Side-chain replacements in a nanobody against RsbW

The target is the serine-protein kinase RsbW from Tissierellia.

Target sequence: MNDKIELKLPSKPEYISLIRLTASSIANNIDLNVDEIEDIKVCISEACINVLNFADTEEINVLFNLKEDGIYIEIKDVLEDIPEDVEHSKQGIMGLLIINSLMDSVEFKDSHIIMIKYI

Starting nanobody, numbered sequentially rather than by an antibody scheme: QVQLQESGGGLVQPGGSLRLSCAASGSISSFIATGWYRQAPGKQRELVAAILRNGSIYYADSVKGRFTISRDNAKNTVYLQMNSLKPEDTAVYYCTARDDILLKDYWGQGTQVTVSS

Folding the sequences together gives this model.
């Protein structure tokens, strides 16, 4: 399995719920339990809030990649190194902590976060 | 609106212990994270400990092995047990919680901890 689902949405907080619903629908089709699906939805929300707070972009870009070993979620323009002296810095630092704690693997490449939940 | 109220701060000698409590006006089981920050004079506020909804726990390196975070969902309370206190632990300690729905952070007003001879 190597299905790819891509969302490109305006960079506005009201679209985070659509991304969460999409993630829930996709994850229900693979062997993940309810708690794992909720963790994915929380982590997507934290990553999208990072984009809203720290990126100078008009779009939120999410790629879901369904692989044989799990779900791979890429979100563009997520800032890894959050300066401590900017607005929302504490929220952003806690958000990255939550992502690293709830996902099985987290990696940053080319201003993208790649979050993985293995099945 | 969720309100957080800290208690248990005070003056203690080096090597002593304190237990901080943070009572929430709403259910803490609904927050994705609850925890403690501290701010020493002239320094930025730093994360000390956090407990996530799934039970995962984080400690800052400076407090590992000395501090223990826990929660009592029935009492809507988060605790920070602080043992082997050092003068460098002197700070205002703030309780924080992050809700799932709005991804907002809620903060208490802080409680002073002073470790001095």
């Amino acid at each position: 399995m190597n299905d790819k689902i891509e969302l490109k949405l305006p960079s506005k907080p009201e679209y985070i719920s659509l991304i969460r619903l999409t993630a829930s629908s996709i994850a229900n089709n693979i062997d993940l339990n309810v708690d794992e699906i909720e963790d994915i939805k929380v982590c997507i929300s934290e990553a999208c809030i990072n984009v809203l707070n720290f990126a100078d972009t008009e779009e939120i870009n999410v790629l879901f990649n369904l692989k044989e070993d799990g779900i791979y979620i890429e979100i563009k323009d997520v800032l890894e190194d959050i300066p401590e002296d900017v607005e929302h810095s504490k929220q952003g630092i806690m958000g990255l902590l939550i992502i690293n704690s709830l996902m099985d693997s987290v990696e940053f490449k080319d201003s993208h976060i790649i979050m993985i939940k293995y099945i | 609106q969720v309100q957080l109220q800290e208690s248990g701060g005070g003056l203690v000698q080096p090597g002593g212990s304190l237990r901080l409590s943070c009572a929430a006006s709403g259910s803490i089981s609904s927050f994705i994270a609850t925890g403690w920050y501290r701010q020493a004079p002239g320094k930025q506020r730093e994360l000390v400990a956090a407990i996530l909804r799934n039970g995962s726990i984080y400690y800052a390196d400076s407090v590992k092995g000395r501090f223990t975070i826990s929660r009592d969902n029935a009492k809507n309370t988060v605790y920070l047990q602080m043992n082997s206190l050092k003068p460098e632990d002197t700070a205002v300690y703030y309780c924080t919680a992050r809700d799932d729905i709005l991804l907002k952070d809620y903060w208490g007003q802080g409680t002073q901890v002073t470790v001095s001879s």

Every structure and every effect on binding described here is computed, not measured.

Round 1. If Ala33→Val is made in the binder's CDR1, binding is predicted to be better. Ala33 rests against target Ile98, whereas valine reaches both Ile98 and Met94, probably filling this hydrophobic patch more fully. Binder Leu52 and Arg98 also gain contacts, although binder Asp100 loses its salt bridge to target Arg20. Val33 enters the running best.

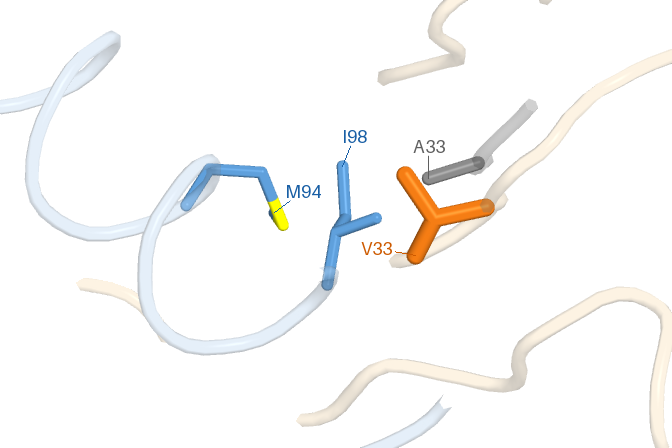
Ala33→Val beside target Met94 and Ile98, with the old side chain gray, the new one orange and target residues blue. Only one of the repeated predictions is pictured each time, with dashes for its possible hydrogen bonds; only those that persist from model to model count as bonds in the text.

Round 2. Arg98→Tyr in CDR3 is expected, relative to the running best, to be strongly detrimental to binding. Arg98 forms a salt bridge with target Glu46, hydrogen-bonds to the backbone of target Gln91, and lies against Gln91, Met94 and Ile98. The tyrosine variant cannot be placed reliably on the target, plausibly because a neutral ring cannot reproduce those polar links.

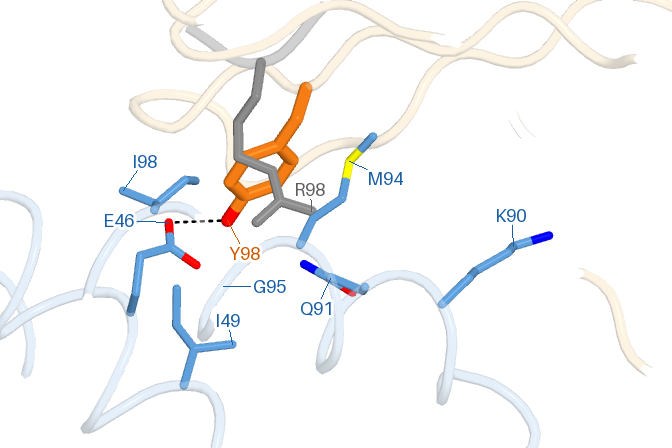
Arg98→Tyr among target residues including Glu46, Gln91 and Met94.

Round 3. With Asp105→Glu in CDR3, the binder is predicted to bind much less avidly. Both side chains only graze target Gln91, and the charge is unchanged, so the contacts do not explain the loss. Asp105 stays.

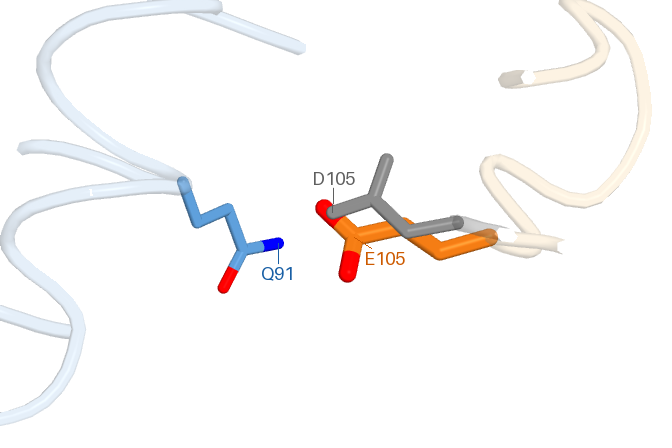
Asp105→Glu near target Gln91.

Round 4. If Leu52→Arg is made in CDR2, modelled binding is far poorer. Leu52 sits against target Leu97, Ile98, Ser101 and Leu102, and the arginine variant has no dependable binding arrangement. A charged group is probably costly to bury on such a nonpolar surface.

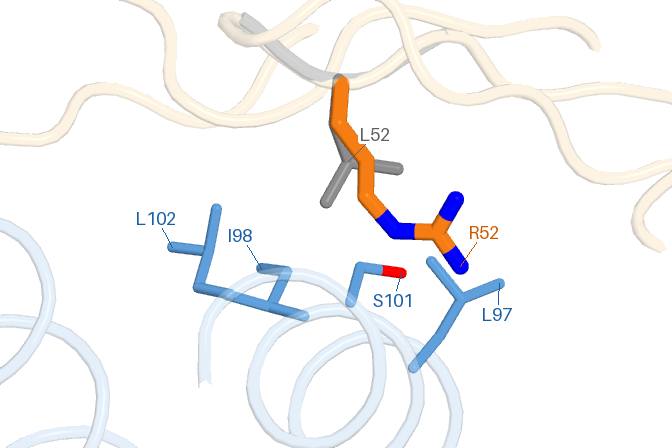
Leu52→Arg laid onto the earlier design's pose, beside target Leu97, Ile98, Ser101 and Leu102.

Round 5. Leu103→His in CDR3 is predicted to benefit binding. Leucine touches target Ser45, Glu46 and Ile49. Histidine keeps the latter two contacts and adds a hydrogen bond to Glu46, which may account for the gain. Elsewhere, binder Asp100 recovers its salt bridge to target Arg20, while binder Tyr37 loses contact with target Lys90. His103 joins Val33 in the running best.

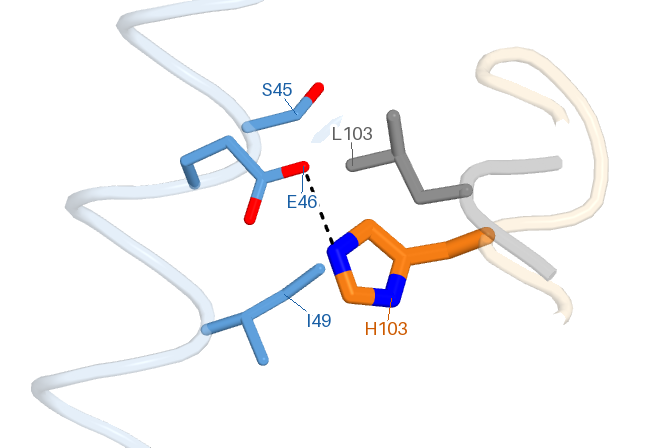
Leu103→His beside target Ser45, Glu46 and Ile49.

Round 6. With Asp100→His in CDR3, the binder is expected to bind less avidly. Aspartate pairs with target Arg20 and touches Val42, though it lies near the like-charged Glu38. Histidine instead rests against Glu38 and hydrogen-bonds to it, which apparently does not repay the lost contacts in this design.

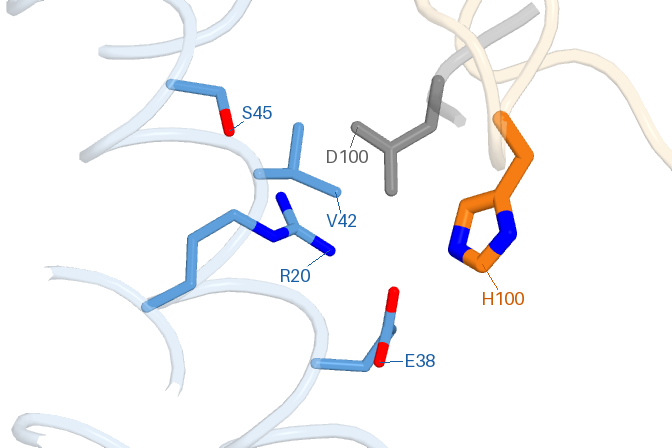
Asp100→His near target Arg20, Glu38, Val42 and Ser45.

Round 7. If Asp105→Ser is made, binding is predicted to be much poorer. The faint contact with target Gln91 disappears, binder Arg98 stops packing against Gln91, and binder His103 stops packing against target Glu46. Since glutamate also fares badly here, Asp105 may help hold CDR3 in shape, though this is an inference.

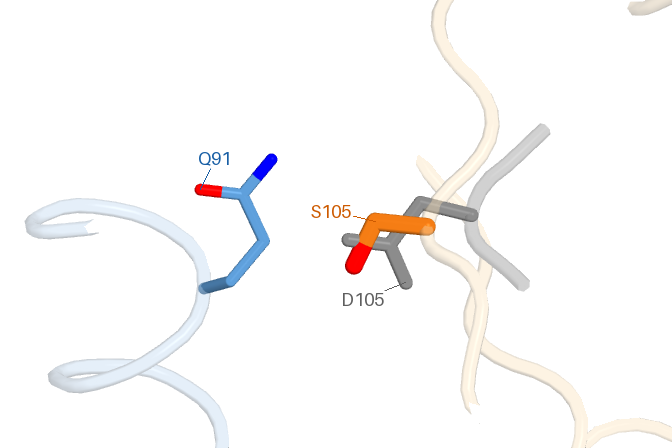
Asp105→Ser near target Gln91.

Round 8. Asn54→Val in CDR2 is computed to be strongly detrimental to binding. Asn54 lies against target Leu102, so a hydrophobic replacement might seem suitable, yet the variant finds no convincing placement. The loop may need asparagine's polar amide or its tolerance of unusual backbone angles.

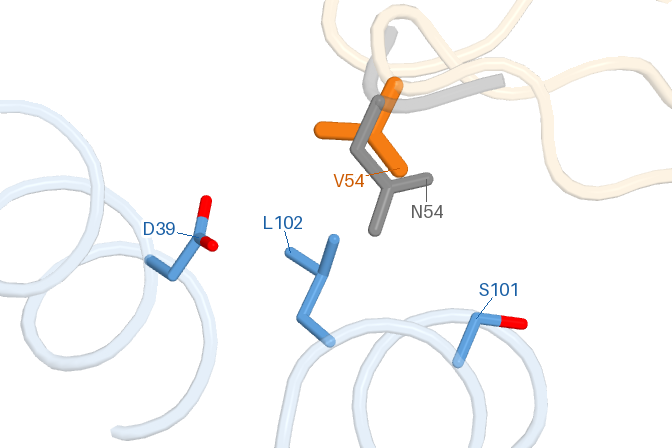
Asn54→Val beside target Asp39, Ser101 and Leu102.

Round 9. With Arg98→Tyr, now alongside His103, predicted binding is again far weaker. Arginine's links to target Glu46 and the Gln91 backbone are given up, and the modelled complex becomes uncertain. The hydrogen bond from binder His103 to Glu46 seems to be no substitute.

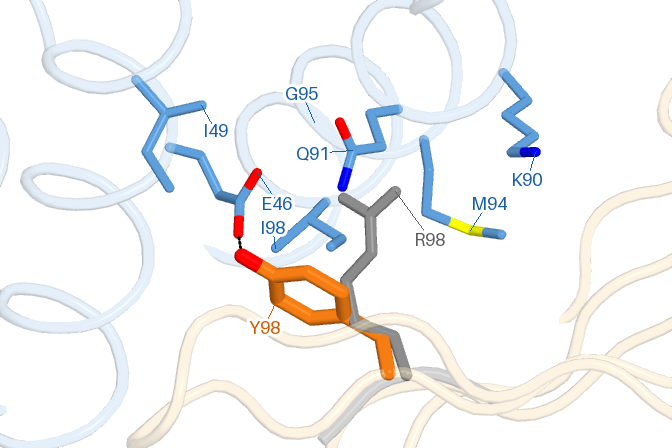
Arg98→Tyr with target residues including Glu46, Gln91 and Met94.

Round 10. If Asn54→Leu is made, binding is expected to be far poorer. No trustworthy arrangement emerges to show what becomes of the contact with target Leu102. Leucine lacks valine's branching next to the backbone, so the loss of asparagine itself is the likelier cause in both cases.

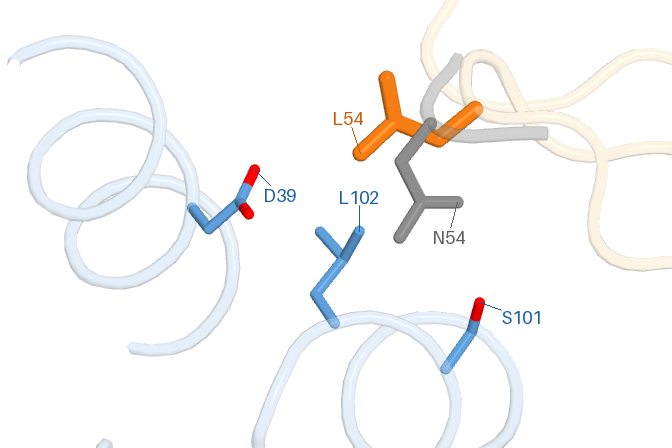
Asn54→Leu beside target Asp39, Ser101 and Leu102.

Round 11. Leu52→Arg, tried on the present running best, is predicted to be very damaging to binding. Leucine here contacts target Ile98, Ser101 and Leu102, and arginine again leaves the binder without a reliable position, consistent with a patch that disfavors charge.

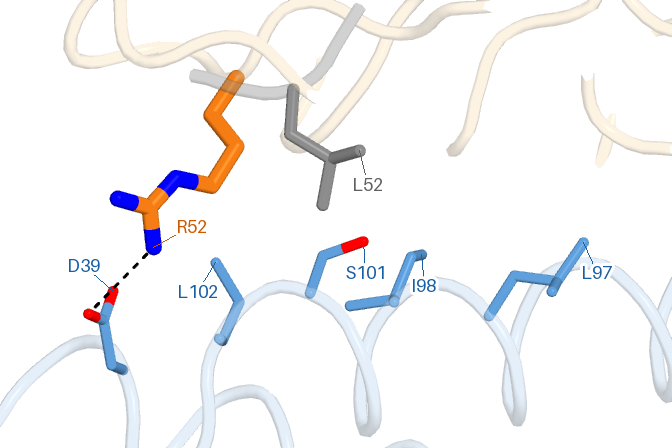
Leu52→Arg among target Asp39, Leu97, Ile98, Ser101 and Leu102.

Round 12. With Asp100→Ser, the modelled binder holds the target less tightly. Serine removes the repulsion from target Glu38, but forfeits the Arg20 salt bridge and only brushes Val42. Binder Tyr37 regains target Lys90, apparently without making up the difference. Asp100 stays.

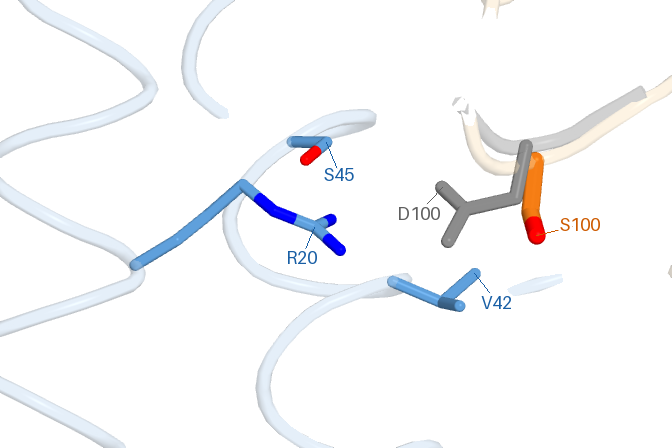
Asp100→Ser near target Arg20, Val42 and Ser45.

Round 13. If Val33→Ala + Thr34→Ile + Asp105→Ser are made together, predicted binding is poorer. Ala33 still touches target Met94 and Ile98, CDR1 position 34 has no lasting contact either way, and Ser105 grazes target Lys90 instead of Gln91. In the binder's framework, Tyr37 and Leu47 lose target Met94, Leu47 meets target Ile93, Trp107 meets Lys90, and Arg45 approaches that same positive charge. Binder Arg98 also loses its packing against Gln91. The interface seems to shift, but no single replacement can be blamed, and none is kept.

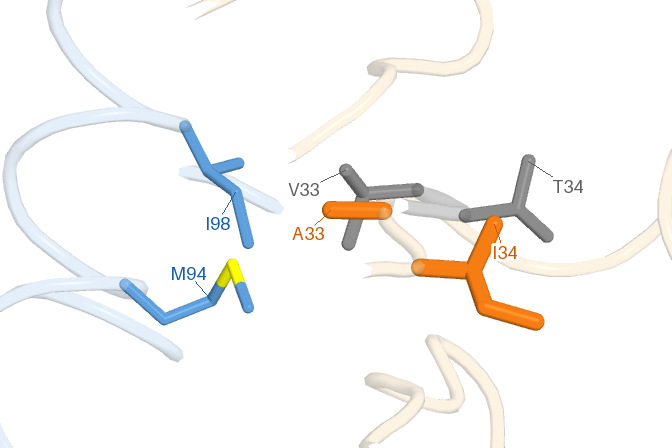
Val33→Ala + Thr34→Ile with target Met94 and Ile98.

Round 14. Leu52→Phe is expected to be beneficial for binding. The ring keeps target Ile98 and Ser101 and exchanges Leu102 for Leu97. A broad, uncharged side chain probably suits this hydrophobic helix face in a way that arginine does not. Phe52 is carried forward.

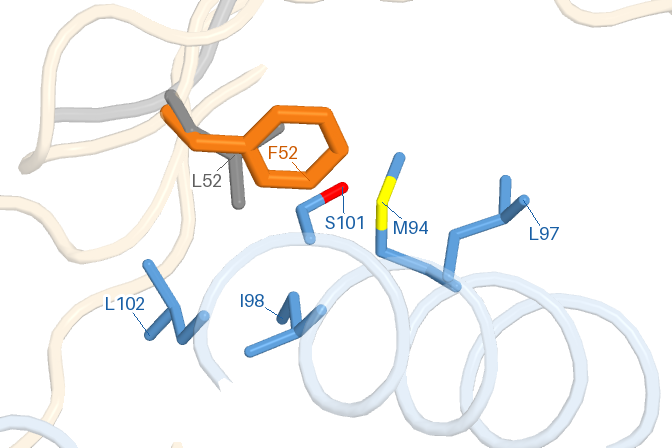
Leu52→Phe beside target Met94, Leu97, Ile98, Ser101 and Leu102.

Round 15. With Phe31→Tyr + Asp100→His + Leu102→Asp, the binder is predicted to bind more avidly. Binder positions 31 in CDR1 and 102 in CDR3 have no persistent target contact before or after. His100 gives up target Arg20 and Val42 and only skims Glu38. Meanwhile, the unchanged binder Arg53 gains a salt bridge to target Asp35 and packs against target Glu38 and Leu102, which may explain the improvement. His100 alone was unfavorable in an earlier design, so context seems to matter, and the credit cannot be divided. All three are kept.

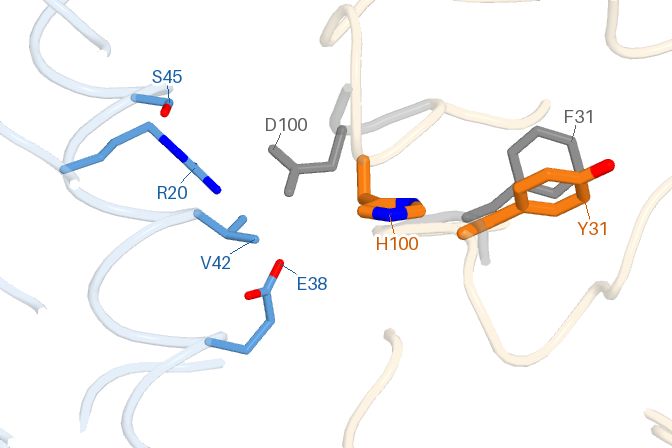
Asp100→His + Phe31→Tyr with target Arg20, Glu38, Val42 and Ser45.

Round 16. If His103→Arg is made, computed binding is poorer. Histidine contacts target Val42, Ser45, Glu46 and Ile49 and hydrogen-bonds to Glu46. Arginine retains only Ser45 and brings its positive charge near target Arg20. These costs appear to outweigh a new hydrogen bond from binder His100 to target Glu38, and His103 stays.

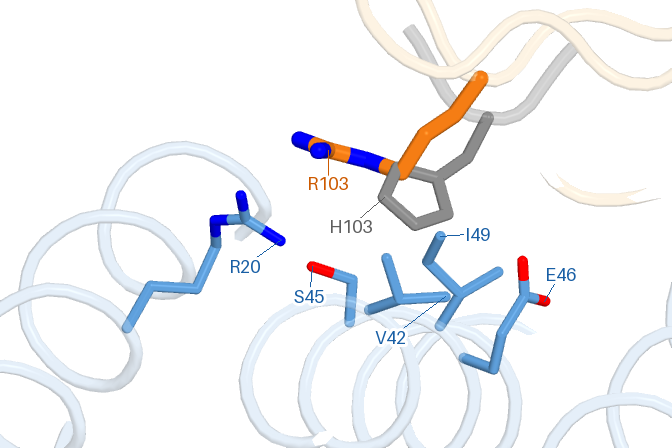
His103→Arg among target Arg20, Val42, Ser45, Glu46 and Ile49.

The overall best is the design from round 15, carrying Phe31→Tyr + Ala33→Val + Leu52→Phe + Asp100→His + Leu102→Asp + Leu103→His. It is predicted to bind far better than the start, with a confidently modelled interface.

Final sequence: QVQLQESGGGLVQPGGSLRLSCAASGSISSYIVTGWYRQAPGKQRELVAAIFRNGSIYYADSVKGRFTISRDNAKNTVYLQMNSLKPEDTAVYYCTARDHIDHKDYWGQGTQVTVSS

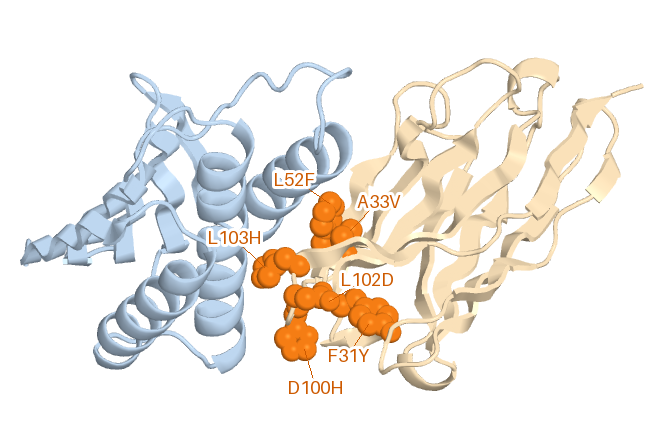
The final complex, with the target pale blue, the binder pale orange and side chains that differ from the start as orange spheres.

The predictions favor a binder that covers the target's helical patch of Met94, Leu97, Ile98 and Leu102 with largely nonpolar side chains. Valine at binder position 33 and phenylalanine at 52 suit it, supported by Ile32, Tyr37, Leu47 and Tyr58. At its edge, asparagine is preferred at binder position 54, where in the final model it hydrogen-bonds to the backbone of target Ser101.

The target's acidic residues favor well-placed polar partners: binder Arg98 and His103 for Glu46, and binder Arg53 for Asp35 and Asp39. The predictions also favor keeping binder Asp105, despite its faint contact. They argue against arginine at binder positions 52 or 103, tyrosine at 98, and valine or leucine at 54. Giving up binder Asp100 is favored only in the combination with Tyr31 and Asp102, in a design already carrying Phe52.